User: The target is Fat body protein 2-like Protein from Tenebrionidae.

Target sequence: MALIFRESTITKLRSGILMCRYFCDKARIKKTLSKEFSQGRTLSLDQNVAIITGGAEGIGLAIARVFLKCGISGLAVADCSKEKGEESIKQLACEFGENKVLFFDGDMSQSKAFDRVFKETLNHFENVNIVVNNAGVMNDVNWECQVNTNLSGTIIGTLLGMQYMSKTSLGQGGTIINVASIMGLIPSSGYPIHTLTQFGIVGFSRAIGNLNHFDRTGVRVTALCPGLTNTKLLKQAPYHAINDKFRKEFKEESGGCVLQKPESVALATLDVLQDALPGSVWVVENNSKPYEIRFPEVADLRFKNKC

Starting minibinder: MSLAEEAQALIDEARRLIQEKLDAGNPNGREFARRWQRIVFIDSDNGDLPLLIRKLRDLIREVRADQ

Predicted structure:
């Protein structure tokens, strides 16, 4: 397969230089992953092994299925819902092979539980090079649990993923996808504490995903921010707002929005695996192709003509 | 030198040697790396430093013998 490299001929002072570096870095990074995508056959995850948290249902389960359809060699699914997880994973194992899928019942906000998942995945599949930190809750009433699940779980999964996958630990490098939400980019007045956790995931992913960390470790960290997605988590969200005022705010904010399918989010993870630069943040919404978010400099956010 | 210090020195030496194999594109480099990871991340949990040291010395010997 040939990598089509386009060096931009658009040269302006500093922005031209930044665009050229962006394309050069993209070409280097594509060498660490399986190649180009084409219809149903281009992306092969053969020889890849993934850990997915929150994989018993919803987006996580959709990601698990898409990875298996792409021929992933091994898949570890972690979820705190034992019954849903065992049922869902039995179905995947039946369809794709019992030797391809492991299920772990556990709370991934606990370092020991998550570390056990890595060690057992390594022991069974002799590799780990993809981590999808997708476990999350949307519950501003039980905000301590939400902070732990959404933030601590993501932090722990990312730091452990870097430990086991880093070239400095003789890993092959790999990719960590932190699944956040569009609420990590646009605050929700109906769900301020959930917003806190989602902005935290985005900020964390940008920081730890710095190109210098990738160059040293071979581990790419990126965030994927789904828009409103048809999941049980979203359907139950109105019942977990702080009170009726916050519930009304959320209902007004989400009214008229198109709910996308979990499968659209799962397909977007393939685009991220193929194309994302370290530290990049991607949105997938409205069942459409994912797109990368450009973050402005602080100077671009200043009010102009203010005096 | 304590057994823990000796084990750490061997971990570091094995890592460097295997990294050279990987950088050179050696066909066995990835397999050496997997063995190192098993020793360092998994086998080390049993707390038997003499066994850990022996496993690391065996690995280093095999890496050095590989062209």
């Amino acid at each position: 397969m040939a990598l089509i490299f386009r060096e931009s001929t658009i040269t302006k002072l500093r922005s031209g230089i930044l665009m050229c570096r962006y394309f050069c870095d993209k070409a280097r990074i594509k060498k660490t992953l399986s190649k180009e995508f084409s219809q149903g056959r281009t992306l092969s995850l053969d020889q890849n092994v993934a850990i997915i948290t929150g994989g018993a249902e919803g987006i996580g389960l959709a990601i698990a299925r898409v990875f298996l359809k792409c021929g992933i060699s091994g898949l570890a699914v972690a979820d705190c819902s034992k019954e849903k997880g065992e049922e869902s994973i039995k179905q995947l194992a039946c369809e794709f092979g019992e030797n391809k899928v492991l299920f772990f019942d556990g709370d991934m906000s606990q370092s020991k539980a998550f570390d056990r998942v890595f060690k057992e995945t390594l022991n069974h599949f002799e590799n780990v090079n993809i981590v999808v930190n997708n476990a999350g809750v949307m519950n501003d009433v039980n905000w301590e649990c939400q902070v732990n699940t959404n933030l601590s779980g993501t932090i722990i999964g990312t730091l452990l993923g870097m430990q086991y996958m880093s070239k400095t630990s003789l890993g092959q490098g790999g990719t960590i996808i932190n699944v956040a939400s569009i609420m990590g980019l646009i605050p929700s007045s109906g769900y301020p504490i959930h917003t806190l956790t989602q902005f935290g995931i985005v900020g964390f992913s940008r920081a730890i995903g710095n190109l210098n960390h990738f160059d040293r470790t071979g581990v790419r960290v990126t965030a994927l921010c789904p828009g409103l997605t048809n999941t049980k988590l979203l359907k139950q969200a109105p019942y977990h707002a702080i009170n009726d005022k916050f519930r009304k705010e959320f209902k007004e904010e989400s009214g008229g929005c198109v709910l996308q399918k979990p499968e659209s989010v799962a397909l977007a993870t393939l685009d991220v695996l193929q194309d994302a630069l370290p530290g990049s943040v991607w949105v997938v919404e409205n069942n459409s192709k994912p797109y990368e978010i450009r973050f402005p400099e602080v100077a671009d956010l200043r009010f102009k003509n203010k005096c | 030198m304590s057994l823990a210090e000796e084990a750490q020195a061997l971990i570091d030496e094995a890592r460097r040697l295997i990294q050279e194999k990987l950088d050179a594109g050696n066909p066995n480099g990835r397999e050496f790396a997997r063995r190192w990871q098993r020793i360092v991340f998994i086998d080390s949990d049993n707390g038997d430093l003499p066994l850990l040291i022996r496993k690391l010395r065996d690995l280093i010997r095999e890496v050095r013998a590989d062209q």

Advisor: Every structure and binding outcome here is computed, not measured.

User: What do Trp36Tyr, Phe41Ser and Ile42Arg do to the starting binder?

Advisor: They make it a far poorer predicted binder. Originally, Trp36 rests against the target's Ser169 and Leu170, Phe41 against its Gln163, Tyr164 and Ser169, and Ile42 against its Asn123. The variant cannot be placed reliably, perhaps because the binder's second helix loses so much nonpolar surface. The starting design remains the reference.

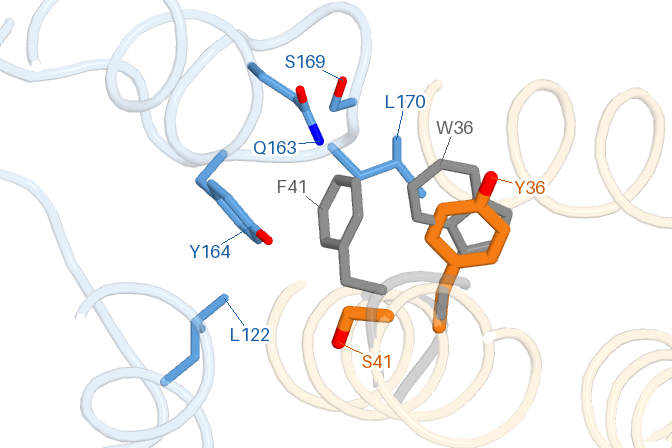
Phe41Ser and Trp36Tyr on the earlier pose, with old side chains gray, new ones orange, and target residues including Tyr164 and Leu170 blue. Here and below, any dashes link polar atoms that lie close in one sampled model; the text counts only contacts that most of the models share.

User: What about Arg15Asn and Ile18Val, in the first helix?

Advisor: This variant is a far better predicted binder and becomes the reference. Both positions still touch target Leu170, binder Gln19 joins them, and Asn15 adds a hydrogen bond to the backbone of target Thr168. Shorter side chains may let the helix settle against this loop, though neither mutation is tested alone.

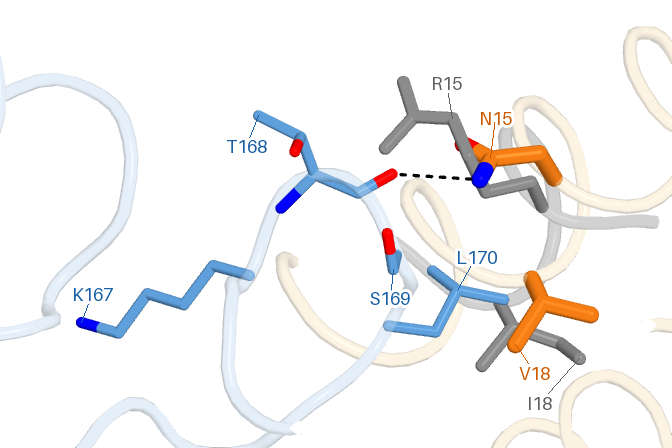
Arg15Asn and Ile18Val beside target Lys167 through Leu170.

User: And Gln37Met with Ile42Tyr?

Advisor: Predicted binding is much poorer. In the reference, Gln37 hydrogen-bonds to the backbone of target Tyr164 and Ser169, which methionine's side chain cannot mimic. Tyrosine may also crowd the spot where Ile42 meets target Asn123, but no dependable pose emerges to show it.

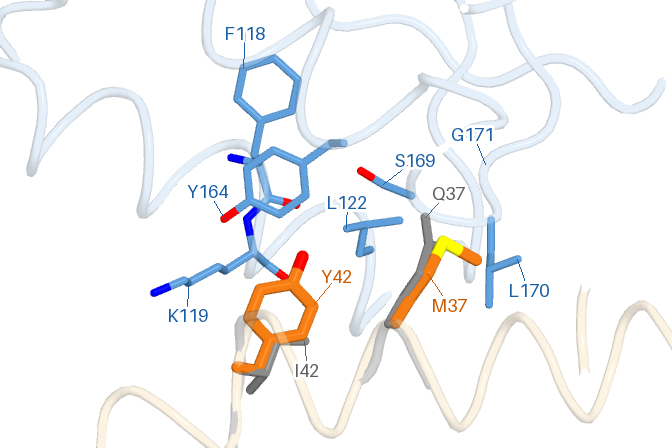
Gln37Met and Ile42Tyr on the earlier pose, near target Lys119, Tyr164 and Ser169.

User: How do Arg30Tyr and Asp45Val fare?

Advisor: The pair gives a far poorer predicted binder, with no reliable placement. Arg30 normally hydrogen-bonds to the backbone of target Leu170 and touches its Gln172, while Asp45 forms a salt bridge with target Lys119. Valine cannot pair with that charge, which plausibly contributes.

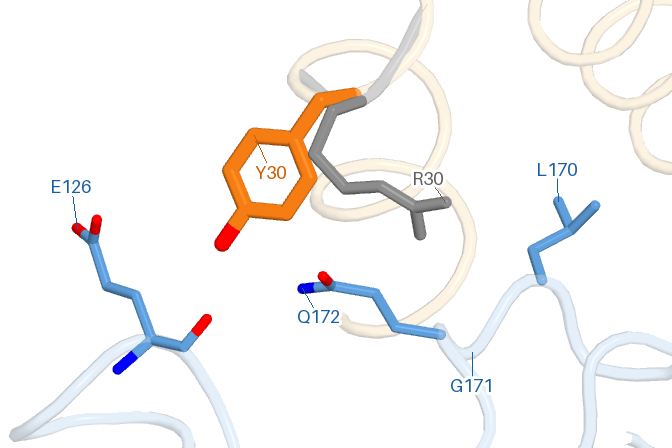
Arg30Tyr on the earlier pose, near target Leu170 and Gln172.

User: What happens with Gln37Arg and Ala65Arg?

Advisor: The result is a better predicted binder, and both mutations carry forward. Arg37 keeps the backbone hydrogen bonds to target Tyr164 and Ser169, and its longer chain also lies against that loop's Leu170 and Gly171. Binder Ala33 gains contact with target Leu170, while Phe41 leaves target Gln163. Position 65, in the third helix, has no lasting contact before or after, so Arg37 is the likelier cause.

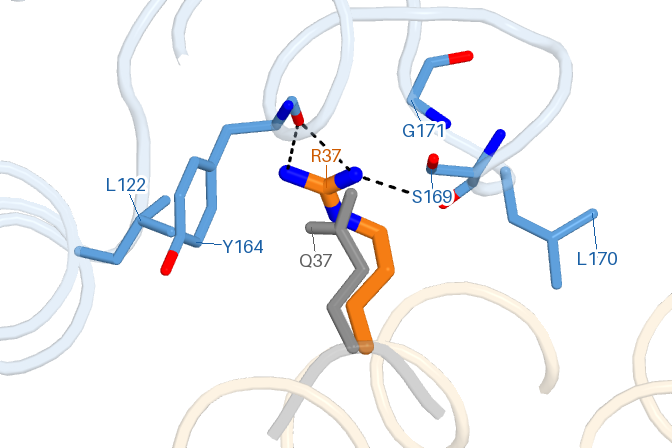
Gln37Arg beside target Tyr164, Ser169, Leu170 and Gly171.

User: What about Gln19Tyr with Phe41Met?

Advisor: That is a much poorer predicted binder. Tyr19 still touches target Leu170 but lacks the hydrogen bond that Gln19 now makes to the backbone of target Lys167. Met41 keeps target Tyr164 and loses Ser169, suggesting that a flexible chain covers this patch less well than a flat ring.

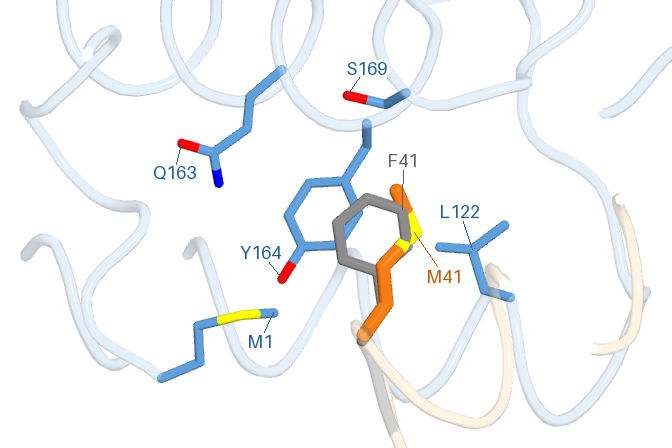
Phe41Met near target Tyr164 and Ser169, with the old binder laid onto the new pose.

User: And Val18Met with Phe41Val?

Advisor: Predicted binding is far poorer, and the pose is uncertain. Methionine may be too long where Val18 meets target Leu170, and valine too short to replace the Phe41 ring against target Tyr164 and Ser169.

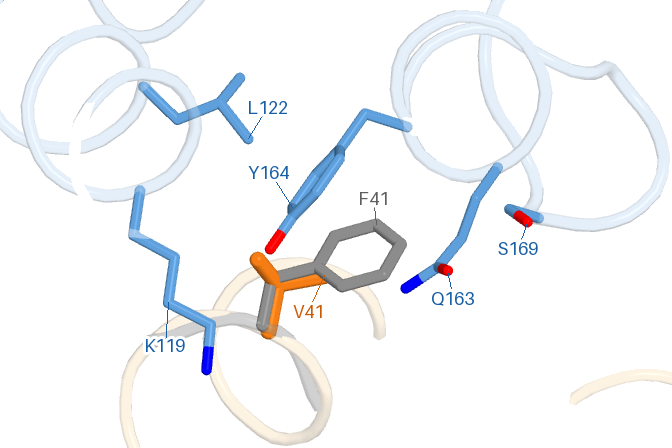
Phe41Val on the earlier pose, near target Tyr164 and Ser169.

User: What do Ala7Val and Arg37Gln do?

Advisor: They yield a poorer predicted binder. Gln37 retains the backbone hydrogen bonds but gives up target Leu170 and Gly171. The pose shifts, bringing binder Arg34 onto target Glu126 and Phe41 onto target Gln163. Position 7 makes no steady contact, so this again suggests that arginine's extra reach helps.

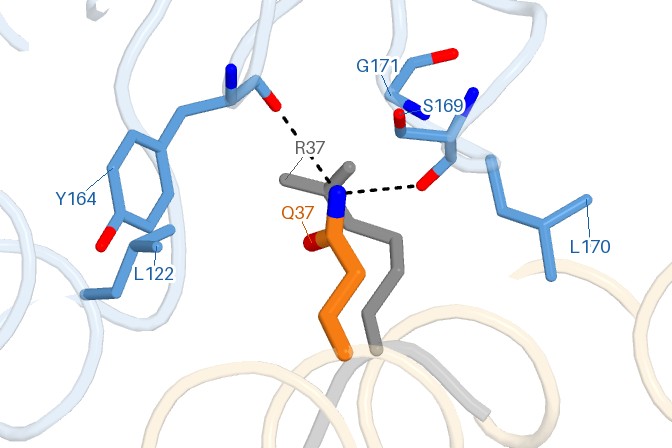
Arg37Gln beside target Tyr164, Ser169, Leu170 and Gly171.

User: How about Trp36Leu, Arg37Thr and Ile42Phe?

Advisor: Together they make a far poorer predicted binder with no trustworthy pose. Leucine offers less surface than Trp36 to target Ser169 and Leu170, and threonine probably cannot reach the backbone that Arg37 bonds to. Phenylalanine also adds bulk where Ile42 meets target Lys119 and Asn123.

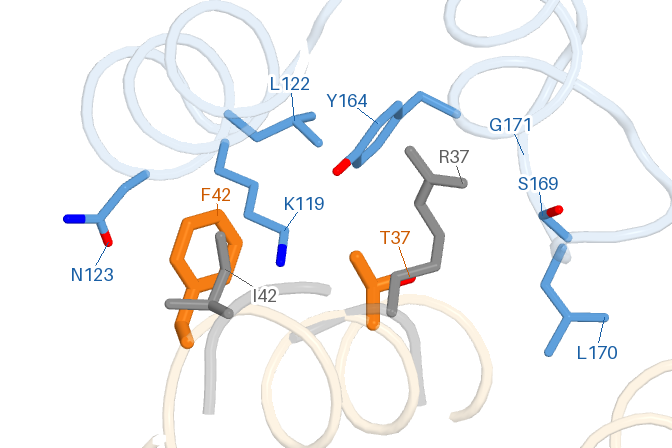
Arg37Thr and Ile42Phe on the earlier pose, near target Lys119, Asn123 and Ser169.

User: And Ala33Val with Phe41Ile?

Advisor: This variant is also a much poorer predicted binder, and its placement is unresolved. Ala33 sits against target Leu170, where a branched side chain may not fit. Isoleucine keeps position 41 nonpolar but presents no aromatic face to target Tyr164.

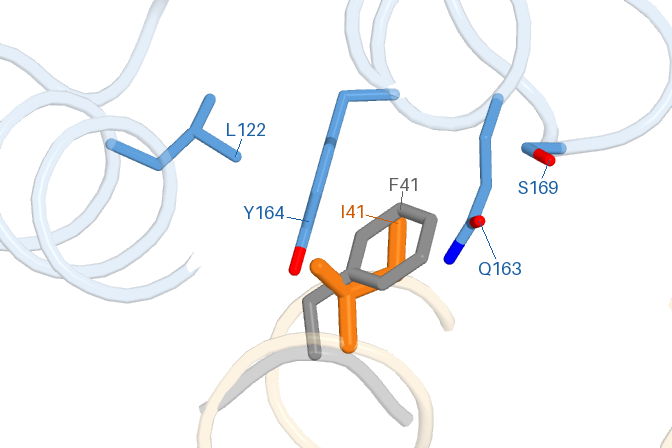
Phe41Ile near target Gln163, Tyr164 and Ser169.

User: What comes of Phe41Tyr and Asp45Trp?

Advisor: Predicted binding is far poorer. Tyr41 touches the target's Leu122 and Tyr164 and hydrogen-bonds with its Lys119, Gln163 and Ser169. Trp45 lies against target Arg116, Lys119 and Glu120, but the salt bridge is gone. That loss, or the cost of burying a hydroxyl, may outweigh the added contacts.

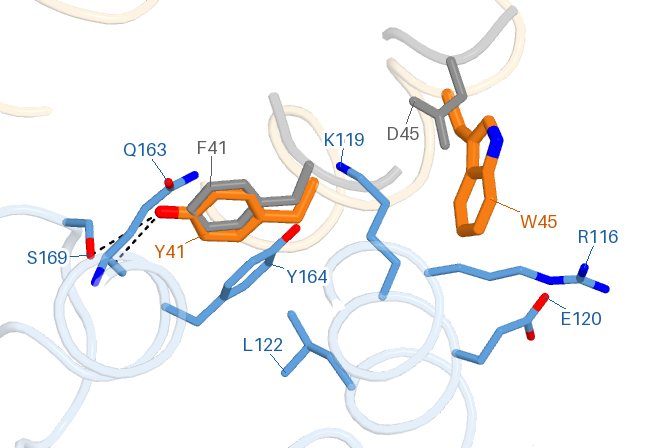
Phe41Tyr and Asp45Trp beside target Arg116, Lys119, Gln163 and Tyr164.

User: What about Asn15Arg, Arg37Gln and Arg38Lys?

Advisor: These give a far poorer predicted binder. Arg15 loses the hydrogen bond to target Thr168, Gln37 no longer covers target Leu170 and Gly171, and Lys38 only grazes target Asn123, to which Arg38 hydrogen-bonds. Binder Gln19 also loses its bond to target Lys167. A new contact between Arg34 and target Glu126 apparently cannot compensate.

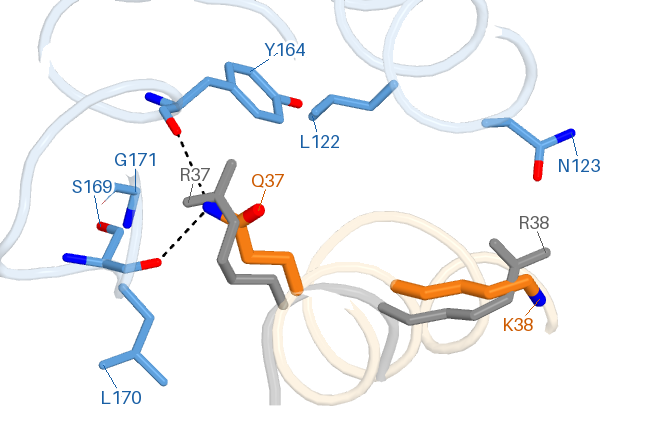
Arg37Gln and Arg38Lys beside target Asn123, Tyr164 and Leu170.

User: And Gln19Gly, Arg30Lys and Ile42Gly?

Advisor: The variant is a much poorer predicted binder and has no dependable pose. The glycines remove side chains that meet target Lys167, Leu170, Lys119 and Asn123, and they may loosen both helices. Any effect of Lys30 near target Gln172 cannot be separated out.

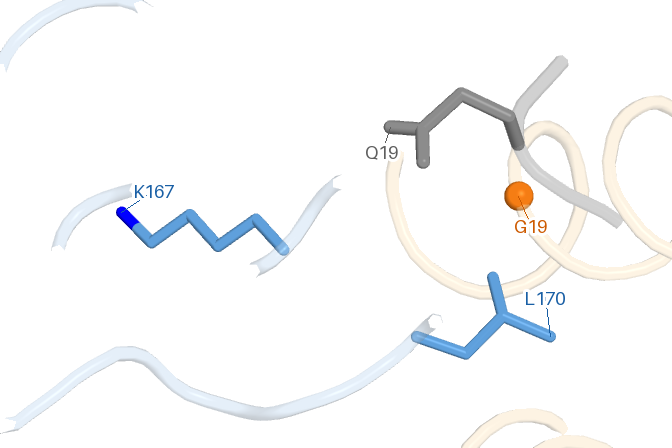
Gln19Gly near target Lys167 and Leu170.

User: How do Gln19Asn and Arg37Gly compare with the reference?

Advisor: They leave a far poorer predicted binder that cannot be placed with confidence. Glycine removes the side chain bonded to the backbone of target Tyr164 and Ser169, while the shorter Asn19 may fall short of target Lys167.

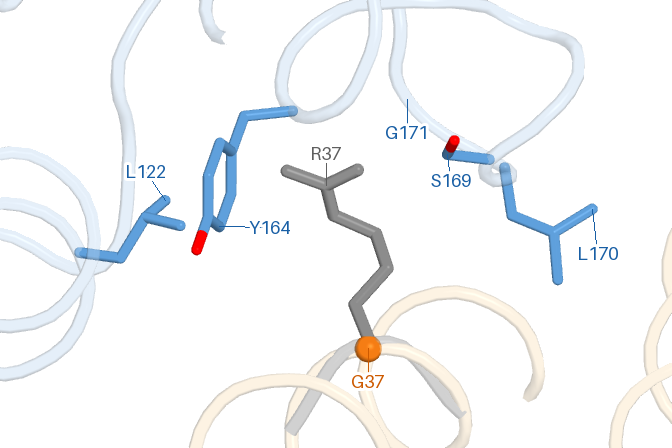
Arg37Gly on the earlier pose, near target Tyr164, Ser169 and Leu170.

User: What about Ala7Leu, Ala9Arg and Asp12Asn?

Advisor: This is a better predicted binder and the new reference. None of these first-helix positions holds a contact with the target before or after, and Gln19 loses its hydrogen bond to target Lys167. The contacts do not explain the gain, though altered helix packing or charge might.

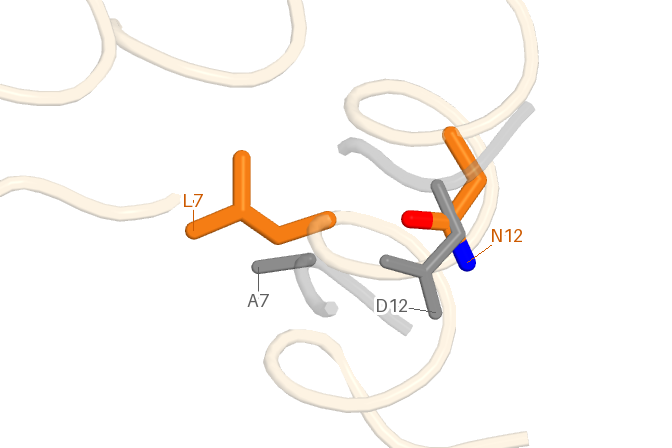
Asp12Asn and Ala7Leu, with no target residue close enough to draw.

User: What do Arg30Ile and Arg34Asn do?

Advisor: Predicted binding becomes much poorer. Arg30 rests on target Gln172 and Arg34 brushes target Glu126, whereas neither replacement keeps a steady contact. Length and positive charge near that glutamate may matter more than these light contacts suggest.

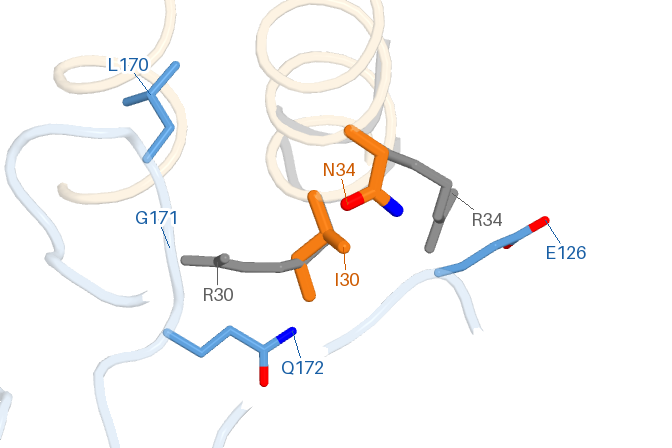
Arg30Ile and Arg34Asn near target Glu126 and Gln172.

User: And Arg37Glu with Ile42Val?

Advisor: They produce a far poorer predicted binder with an uncertain pose. Unlike arginine, glutamate cannot donate hydrogen bonds to the target's backbone carbonyls, and valine offers less surface to target Lys119 and Asn123. Either could contribute.

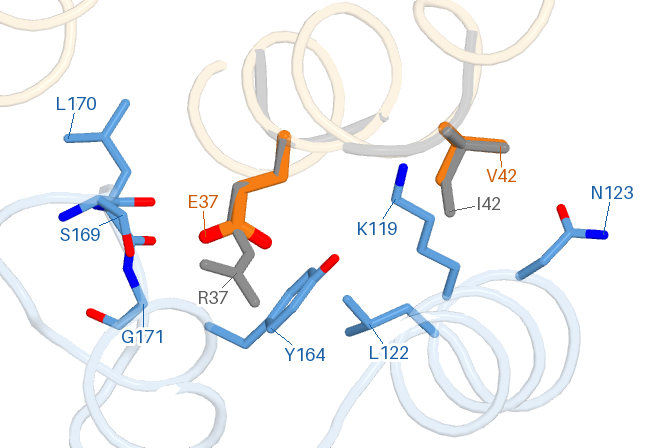
Arg37Glu and Ile42Val on the earlier pose, near target Asn123, Tyr164 and Ser169.

User: Which design is best overall?

Advisor: The one carrying Ala7Leu, Ala9Arg, Asp12Asn, Arg15Asn, Ile18Val, Gln37Arg and Ala65Arg. It is a far better predicted binder than the start, with a confidently modelled interface.

Final sequence: MSLAEELQRLINEANRLVQEKLDAGNPNGREFARRWRRIVFIDSDNGDLPLLIRKLRDLIREVRRDQ

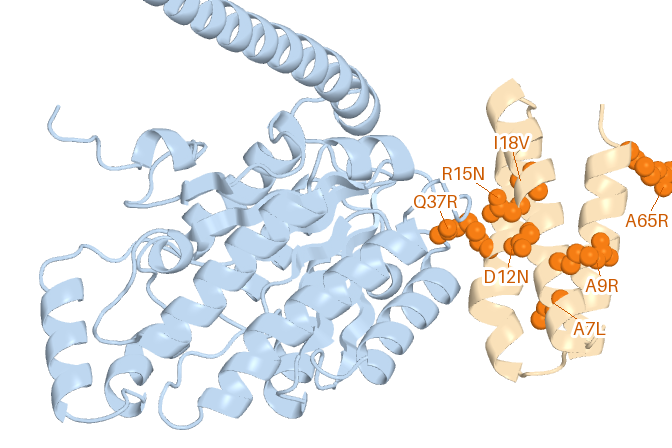
The final complex, with the target pale blue, the binder pale orange and side chains that differ from the start as orange spheres.

User: What does this target want from a binder?

Advisor: The predictions favor surrounding target Leu170 with compact Asn15, Val18 and Ala33, together with Gln19 and the broad ring of Trp36. They also favor hydrogen bonds to the nearby target backbone, from Asn15 and a long donor such as Arg37. Further along the second helix, they prefer Phe41 against target Tyr164, Arg38 and Ile42 at target Asn123, and acidic Asp45 opposite target Lys119.

They disfavor replacing Phe41 or Ile42, putting short, nonpolar or acidic residues at 37, losing the salt bridge, adding glycines, and giving up Arg30 and Arg34. Because every variant combines mutations, each single-position preference remains an inference.